User: The target is a cold-shock protein from unclassified Candidatus Rokubacteria: MDGQIKFYDESTAWGIILGDDGGLYVVRGTLRSGPPLQVGDRVVFEPRAAPGGPRAAGVQRVASAEVPPKTKE
The starting binder is a nanobody: EVQLVESGGGLVQAGGSLRLSCAASGFLSRNYFRTWYRQAPGKEREWVAAISSNGYTTYADSVKGRFTISRDNSKNTVYLQMNSLKPEDTAVYYCNVIQLPSSGRLESYWGQGTQVTVSS

Folding the sequences together gives this model.
Amino acid sequence: MDGQIKFYDESTAWGIILGDDGGLYVVRGTLRSGPPLQVGDRVVFEPRAAPGGPRAAGVQRVASAEVPPKTKE
Amino acid sequence: EVQLVESGGGLVQAGGSLRLSCAASGFLSRNYFRTWYRQAPGKEREWVAAISSNGYTTYADSVKGRFTISRDNSKNTVYLQMNSLKPEDTAVYYCNVIQLPSSGRLESYWGQGTQVTVSS
Repeated sequence: MDGQIKFYDESTAWGIILGDDGGLYVVRGTLRSGPPLQVGDRVVFEPRAAPGGPRAAGVQRVASAEVPPKTKE
Repeated sequence: EVQLVESGGGLVQAGGSLRLSCAASGFLSRNYFRTWYRQAPGKEREWVAAISSNGYTTYADSVKGRFTISRDNSKNTVYLQMNSLKPEDTAVYYCNVIQLPSSGRLESYWGQGTQVTVSS
């Protein structure tokens, strides 16, 4: 799923993604490479149900017109 | 532990206005995301508006231009100003906070909700 970062706190490494489905998803952690997630960044992620509400897994910043490379298998 | 209490709901005619309040008590961390949600009968709960601890605001498309989220940090309260109300805005409105305190555990707290009914 694609979405956009609406809130991200670098000091605690968590934030909120507005998914293209209109849902809000919690993201935790930082990207493996590149600059930290910032408000306004376009991202791709896997939605996951979680006890504390919907979560975003496997978050990657989207590059224009290209398929983002995966960093793990 | 955080407790959230909504107030300001009621019955209003279409085109009218209401202001909802969500007072927080207990410990709020410095970094939080406070959201208004709503749930109409037979529908899933949907987010409406949100404000972050650094003041960033965002709105669902269905309410953009009509609703305004704001906060008063001295009272630990967020507000939802709802203008140009329509019958489809009828729902129970809930406030929520998501925060990550120093314990490292992500916390989510909900209020009990306040009913908004918009008559045609």
Where do they meet?

Advisor: Mainly on the target's strands, where Phe7, Trp14, Ile16, Leu18, Leu24 and Val26 form a hydrophobic surface alongside Lys6 and Arg28. All three binder CDRs and framework Trp47 make contact. Numbering runs sequentially along each chain, without an antibody scheme. Every structure and outcome here is a computed prediction, not a measurement.

User: The starting binder is our reference. In CDR1, Tyr32 grazes target Phe7 and Trp14, while Phe33 rests against Phe7 and Ile16. Does Tyr32Asn/Phe33Ile strengthen, weaken or preserve binding?

Advisor: Weakens, by this estimate. No reliable pose emerges. Removing two aromatic rings probably costs packing, though their effects can't be separated.

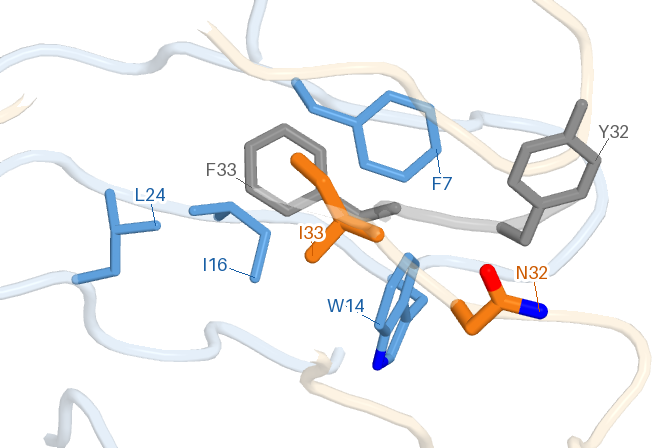
Tyr32Asn/Phe33Ile is shown with old side chains in gray, new ones in orange, and target Phe7, Trp14, Ile16 and Leu24 in blue. Only one of the repeated predictions is pictured each time, with dashes for its possible hydrogen bonds; a bond that most other predictions lack is treated as absent in the text.

User: Binder Asn54 in CDR2 and Pro101 in CDR3 lack steady target contacts. Is Asn54Ser/Pro101Phe an upgrade?

Advisor: No, more of a predicted sidegrade. Ser54 brushes target Phe7, and Phe101 finds no lasting partner. Some packing appears elsewhere, but the reference stays.

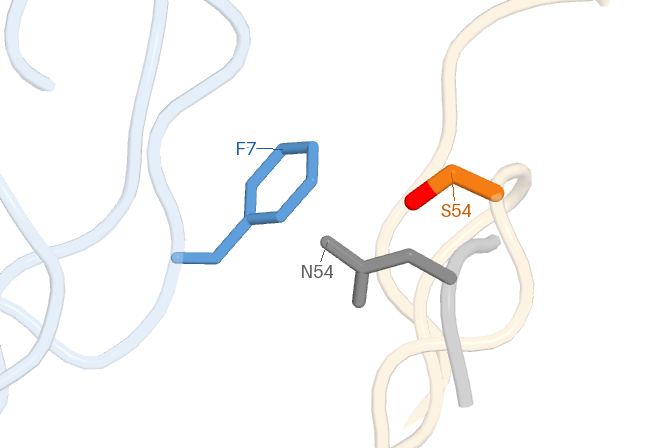
Asn54Ser is shown beside target Phe7.

User: In CDR3, Ile98 and Leu100 lie against target Trp14, with Leu100 also reaching target Thr12. Would Ile98Asn/Leu100Ile make the binder better?

Advisor: Probably not; it looks worse, and its placement is uncertain. A polar amide may suit the indole poorly, or isoleucine's different branching may spoil the fit.

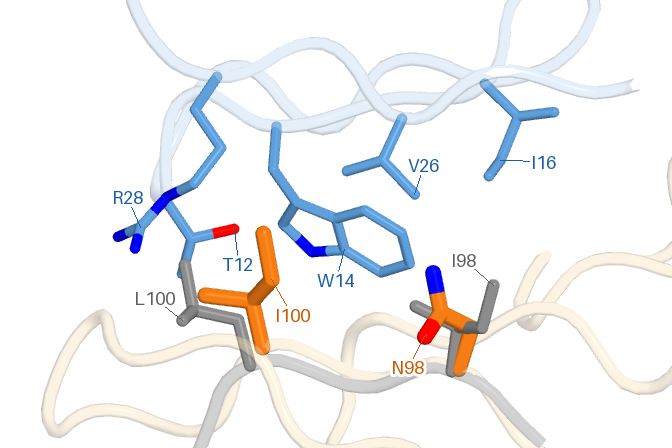
Ile98Asn/Leu100Ile is shown near target Thr12, Trp14 and Ile16.

User: Tell me if Ile98Val alone, at that contact with target Trp14, compromises binding.

Advisor: No, predicted binding is intact. Val98 still meets target Trp14, suggesting a smaller hydrophobic group suffices. The reference keeps Ile98.

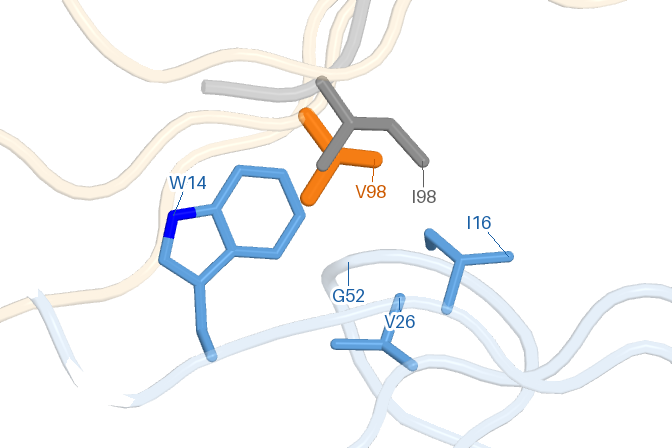
Ile98Val appears with target Trp14, Ile16, Val26 and Gly52.

User: CDR1's Asn31 hydrogen-bonds to target Asp9, and binder Phe33 covers target Phe7 and Ile16. What is your best estimate for Asn31Ile/Phe33Ile?

Advisor: Weaker predicted binding, with no dependable pose. Isoleucine offers neither the amide's hydrogen bond nor the ring's broad face, and either loss could matter.

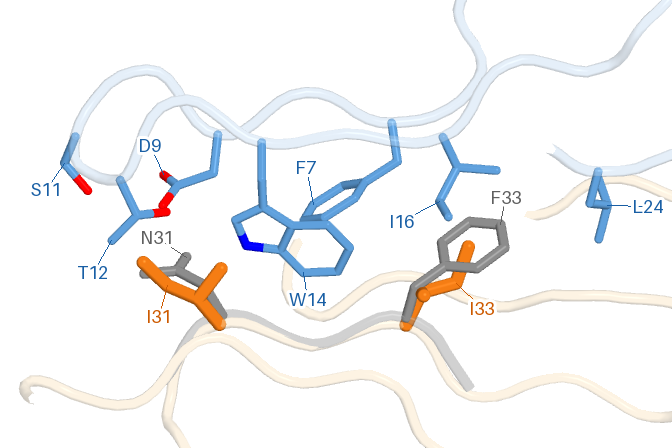
Asn31Ile/Phe33Ile is shown near target Phe7, Asp9 and Ile16.

User: Is Asn31Lys alone, next to target Asp9, an upgrade?

Advisor: No, a predicted downgrade. Lysine could in principle pair with aspartate, but no convincing pose supports that. Its long chain may fit poorly where the short amide sits.

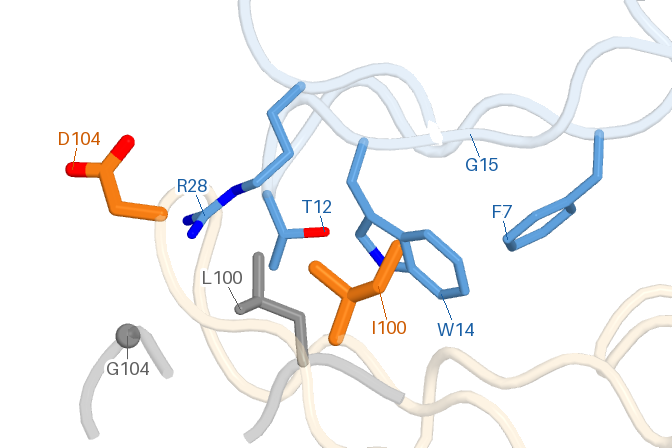
Leu100Ile/Gly104Asp is shown near target Thr12, Trp14 and Arg28.

User: One step belongs just before Asn31Lys, also from the starting reference. Binder Leu100 contacts target Thr12 and Trp14, and binder Gly104 makes a backbone hydrogen bond to target Arg28. Would Leu100Ile/Gly104Asp make the binder better?

Advisor: Probably not; it looks worse, with an unsettled pose. Despite the nearby arginine, aspartate may disrupt a loop shape that glycine allows. Leu100Ile could also be responsible. Neither this pair nor Asn31Lys is kept.

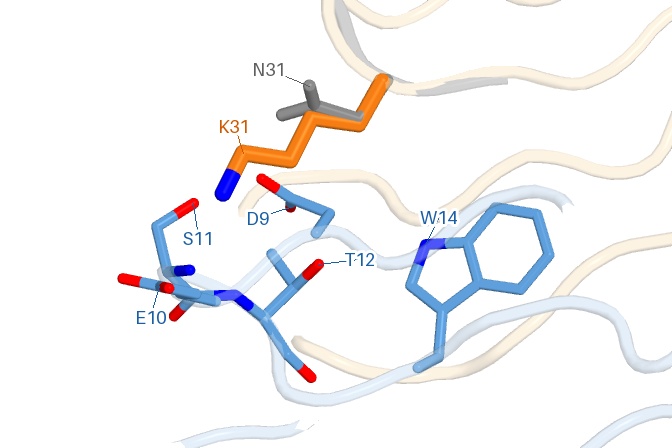
Asn31Lys appears with target Asp9, Glu10 and Thr12.

User: Binder Thr35 in CDR1 skims target Leu24, and Ser53 in CDR2 skims target Phe7. Tell me if Thr35Ile/Ser53Ala compromises binding.

Advisor: Yes, predicted binding is compromised, and the binder can't be placed reliably. Both hydroxyls disappear, but such faint contacts don't explain the result.

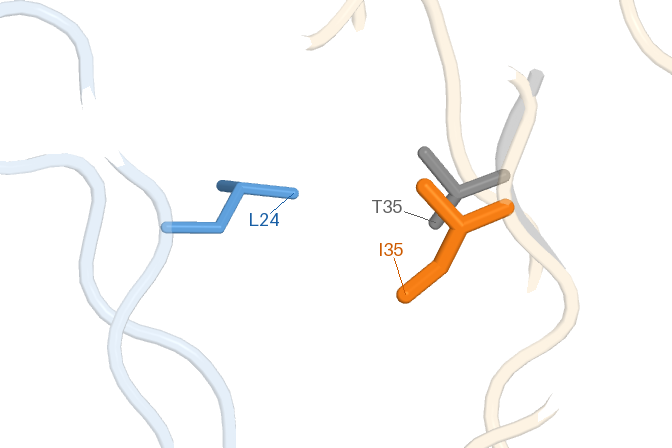
Thr35Ile is shown beside target Leu24.

User: Binder Tyr32 grazes target Phe7 and Trp14, while CDR3's Leu106 leans on target Trp14 and Val26. Does Tyr32Trp/Leu106Thr strengthen, weaken or preserve binding?

Advisor: Strengthens, by this estimate, making it the reference. Trp32 still makes only glancing contact. Thr106 hydrogen-bonds to target Trp14 and stays against Val26. Binder Phe33 gains target Lys6 and Leu24, while binder Trp47 loses Leu24. The new bond and shifted packing may help, but neither mutation is isolated.

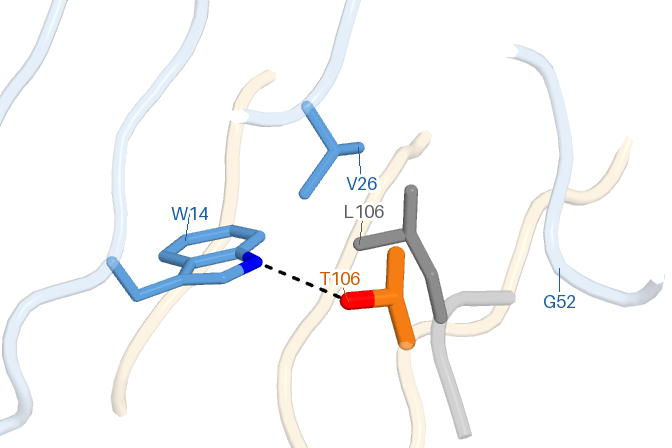
Leu106Thr appears with target Trp14, Val26 and Gly52.

User: Binder Phe33 now spans target Lys6, Phe7, Ile16 and Leu24, and CDR3's Glu107 just reaches target Gly52. Is Phe33Arg/Glu107Thr an upgrade?

Advisor: No, a large predicted downgrade, without a trustworthy pose. Burying a charge in that hydrophobic patch is a plausible cause, although Glu107Thr may contribute.

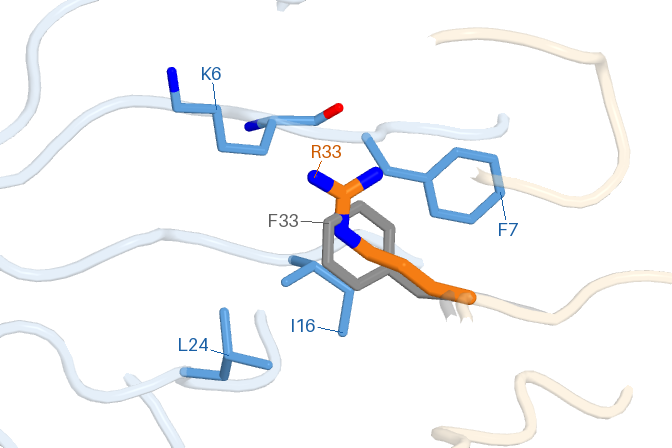
Phe33Arg is shown among target Lys6, Phe7, Ile16 and Leu24.

User: CDR2's Tyr56 rests on target Val39. Would Tyr56Arg make the binder better?

Advisor: Probably, yes, and it joins the reference. Arg56 keeps the contact with target Val39, perhaps through its aliphatic stem, and binder Asn31 gains a hydrogen bond to target Thr12. The benefit may be indirect.

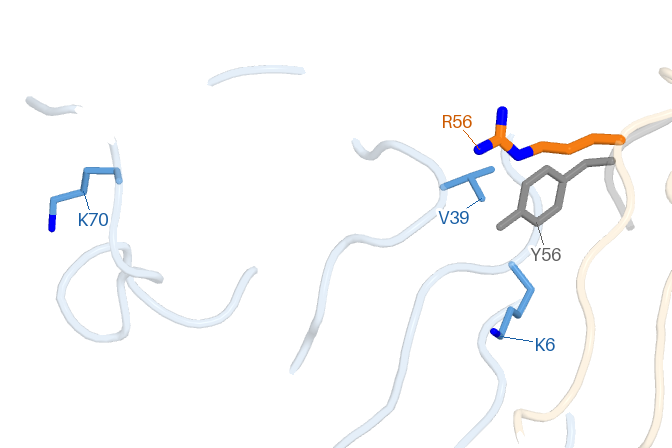
Tyr56Arg appears with target Lys6, Val39 and Lys70.

User: CDR3's Arg105 brushes target Pro51. Tell me if Arg105Ile compromises binding.

Advisor: No, modelled binding is intact. Ile105 has no steady partner, and binder Tyr37 loses a hydrogen bond to target Gly22's backbone. The arginine seems dispensable, but this step leaves the reference unchanged.

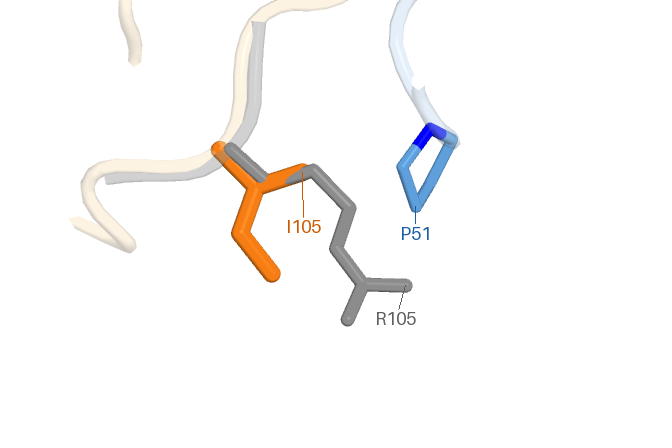
Arg105Ile is shown beside target Pro51.

User: Binder Leu100 now meets target Trp14 and Arg28, while binder Thr106 bonds to Trp14 and touches target Val26. What is your best estimate for Leu100Tyr/Thr106Asp?

Advisor: Weaker binding is predicted. Tyr100 contacts target Thr12 and Trp14 and hydrogen-bonds to Arg28. Asp106 keeps the Trp14 bond and forms salt bridges with target Arg28 and Arg55, but loses Val26. These polar gains may not repay the lost packing and the cost of stripping water from charged groups.

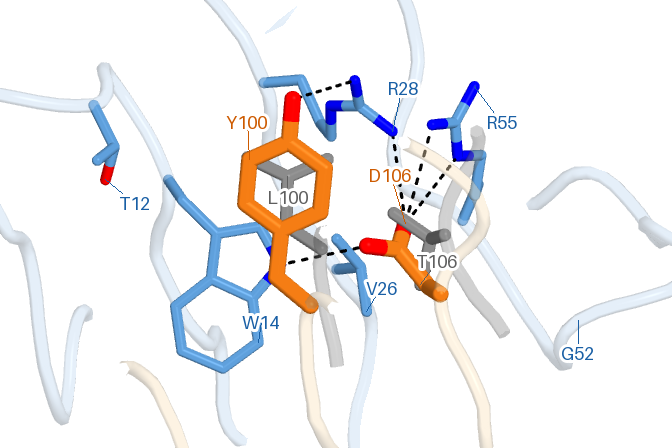
Leu100Tyr/Thr106Asp appears with target Trp14, Val26, Arg28 and Arg55.

User: CDR3's Ser108 lightly touches target Gly52. Is Ser108Asn an upgrade?

Advisor: Yes, a predicted upgrade, and it is carried forward. Asn108 only skims target Gly52 and Gly53. Its longer reach may suit that loop, but the contacts explain little.

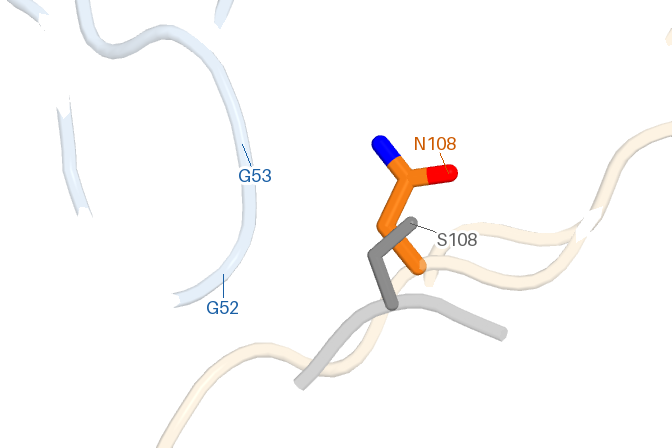
Ser108Asn is shown beside target Gly52 and Gly53.

User: In CDR2, Asn54 now lies against target Phe7, and Thr58 against target Lys6. Would Asn54Ser/Thr58Ala make the binder better?

Advisor: Probably not; it looks far worse, with no reliable pose. Shortening both side chains may remove useful packing. The earlier tolerance of Asn54Ser doesn't single out Thr58Ala, because Asn54 has no steady contact in that earlier reference.

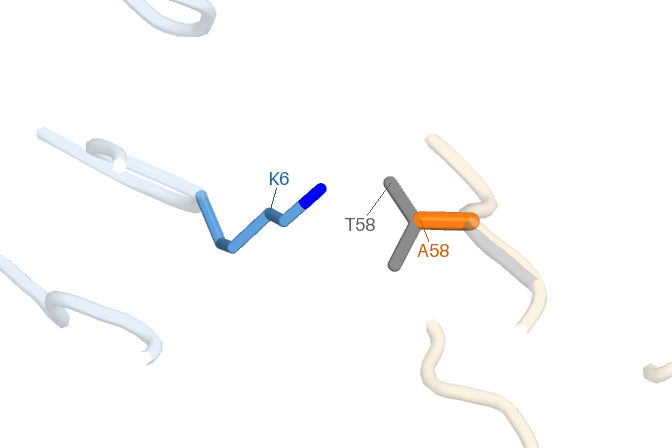
Thr58Ala is shown beside target Lys6.

User: Neither Pro101 nor Arg105 in CDR3 now contacts the target consistently. Tell me if Pro101Leu/Arg105Glu compromises binding.

Advisor: It doesn't; it strengthens predicted binding and becomes the reference. Neither new residue has a steady partner. Binder Trp47 gains target Lys6, while binder Asn31 loses its bonds to target Asp9 and Thr12. The contacts don't explain the gain; altered loop shape or charge might.

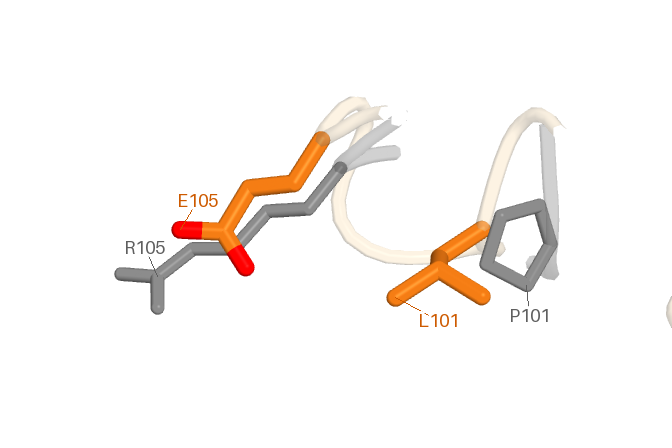
Pro101Leu/Arg105Glu is shown with no target residue close enough to draw.

User: Where does that leave the binder?

Advisor: This reference is the best design overall, predicted to bind far better than the start, with a confidently modelled interface. It carries Tyr32Trp/Tyr56Arg/Pro101Leu/Arg105Glu/Leu106Thr/Ser108Asn.

Its sequence is: EVQLVESGGGLVQAGGSLRLSCAASGFLSRNWFRTWYRQAPGKEREWVAAISSNGRTTYADSVKGRFTISRDNSKNTVYLQMNSLKPEDTAVYYCNVIQLLSSGETENYWGQGTQVTVSS

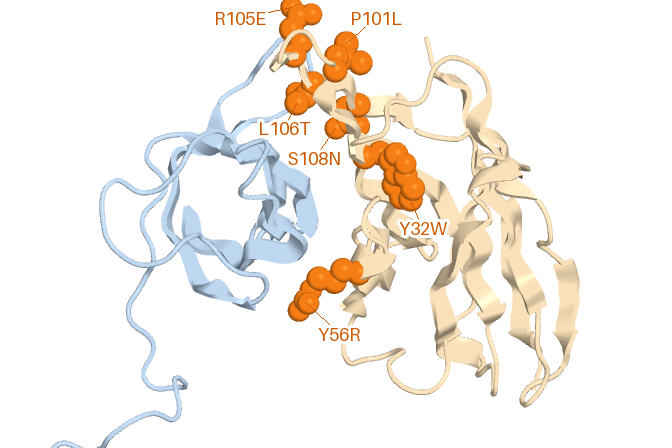
The final complex shows the target in pale blue and the binder in pale orange, with mutated side chains as orange spheres.

User: What does this target want from a binder?

Advisor: The predictions favor hydrophobic cover for its strands. Aromatic binder Phe33 spans target Lys6, Phe7, Ile16 and Leu24, while aliphatic binder Ile98 and Leu100 meet target Trp14, with valine tolerated at 98. In the framework, Trp47 covers target Lys6 and Leu18, and Tyr37 bonds to target Gly22's backbone.

Around that core, they favor compact binder residues: Asn31 by target Trp14, Thr35 by Leu24, Ser52 by Phe7, Gly104 by Arg28 and Thr106 by Val26. Binder Arg56 and Asn108 each improve predicted binding as single mutations, and positions 101 and 105 accept varied chemistry.

They disfavor lysine at binder position 31. On the less specific evidence of paired mutations, they also argue against replacing Phe33 or Leu100, making 98 polar, putting aspartate at 104 or 106, changing Thr35 and Ser53 to nonpolar residues, or trimming Asn54 and Thr58 together.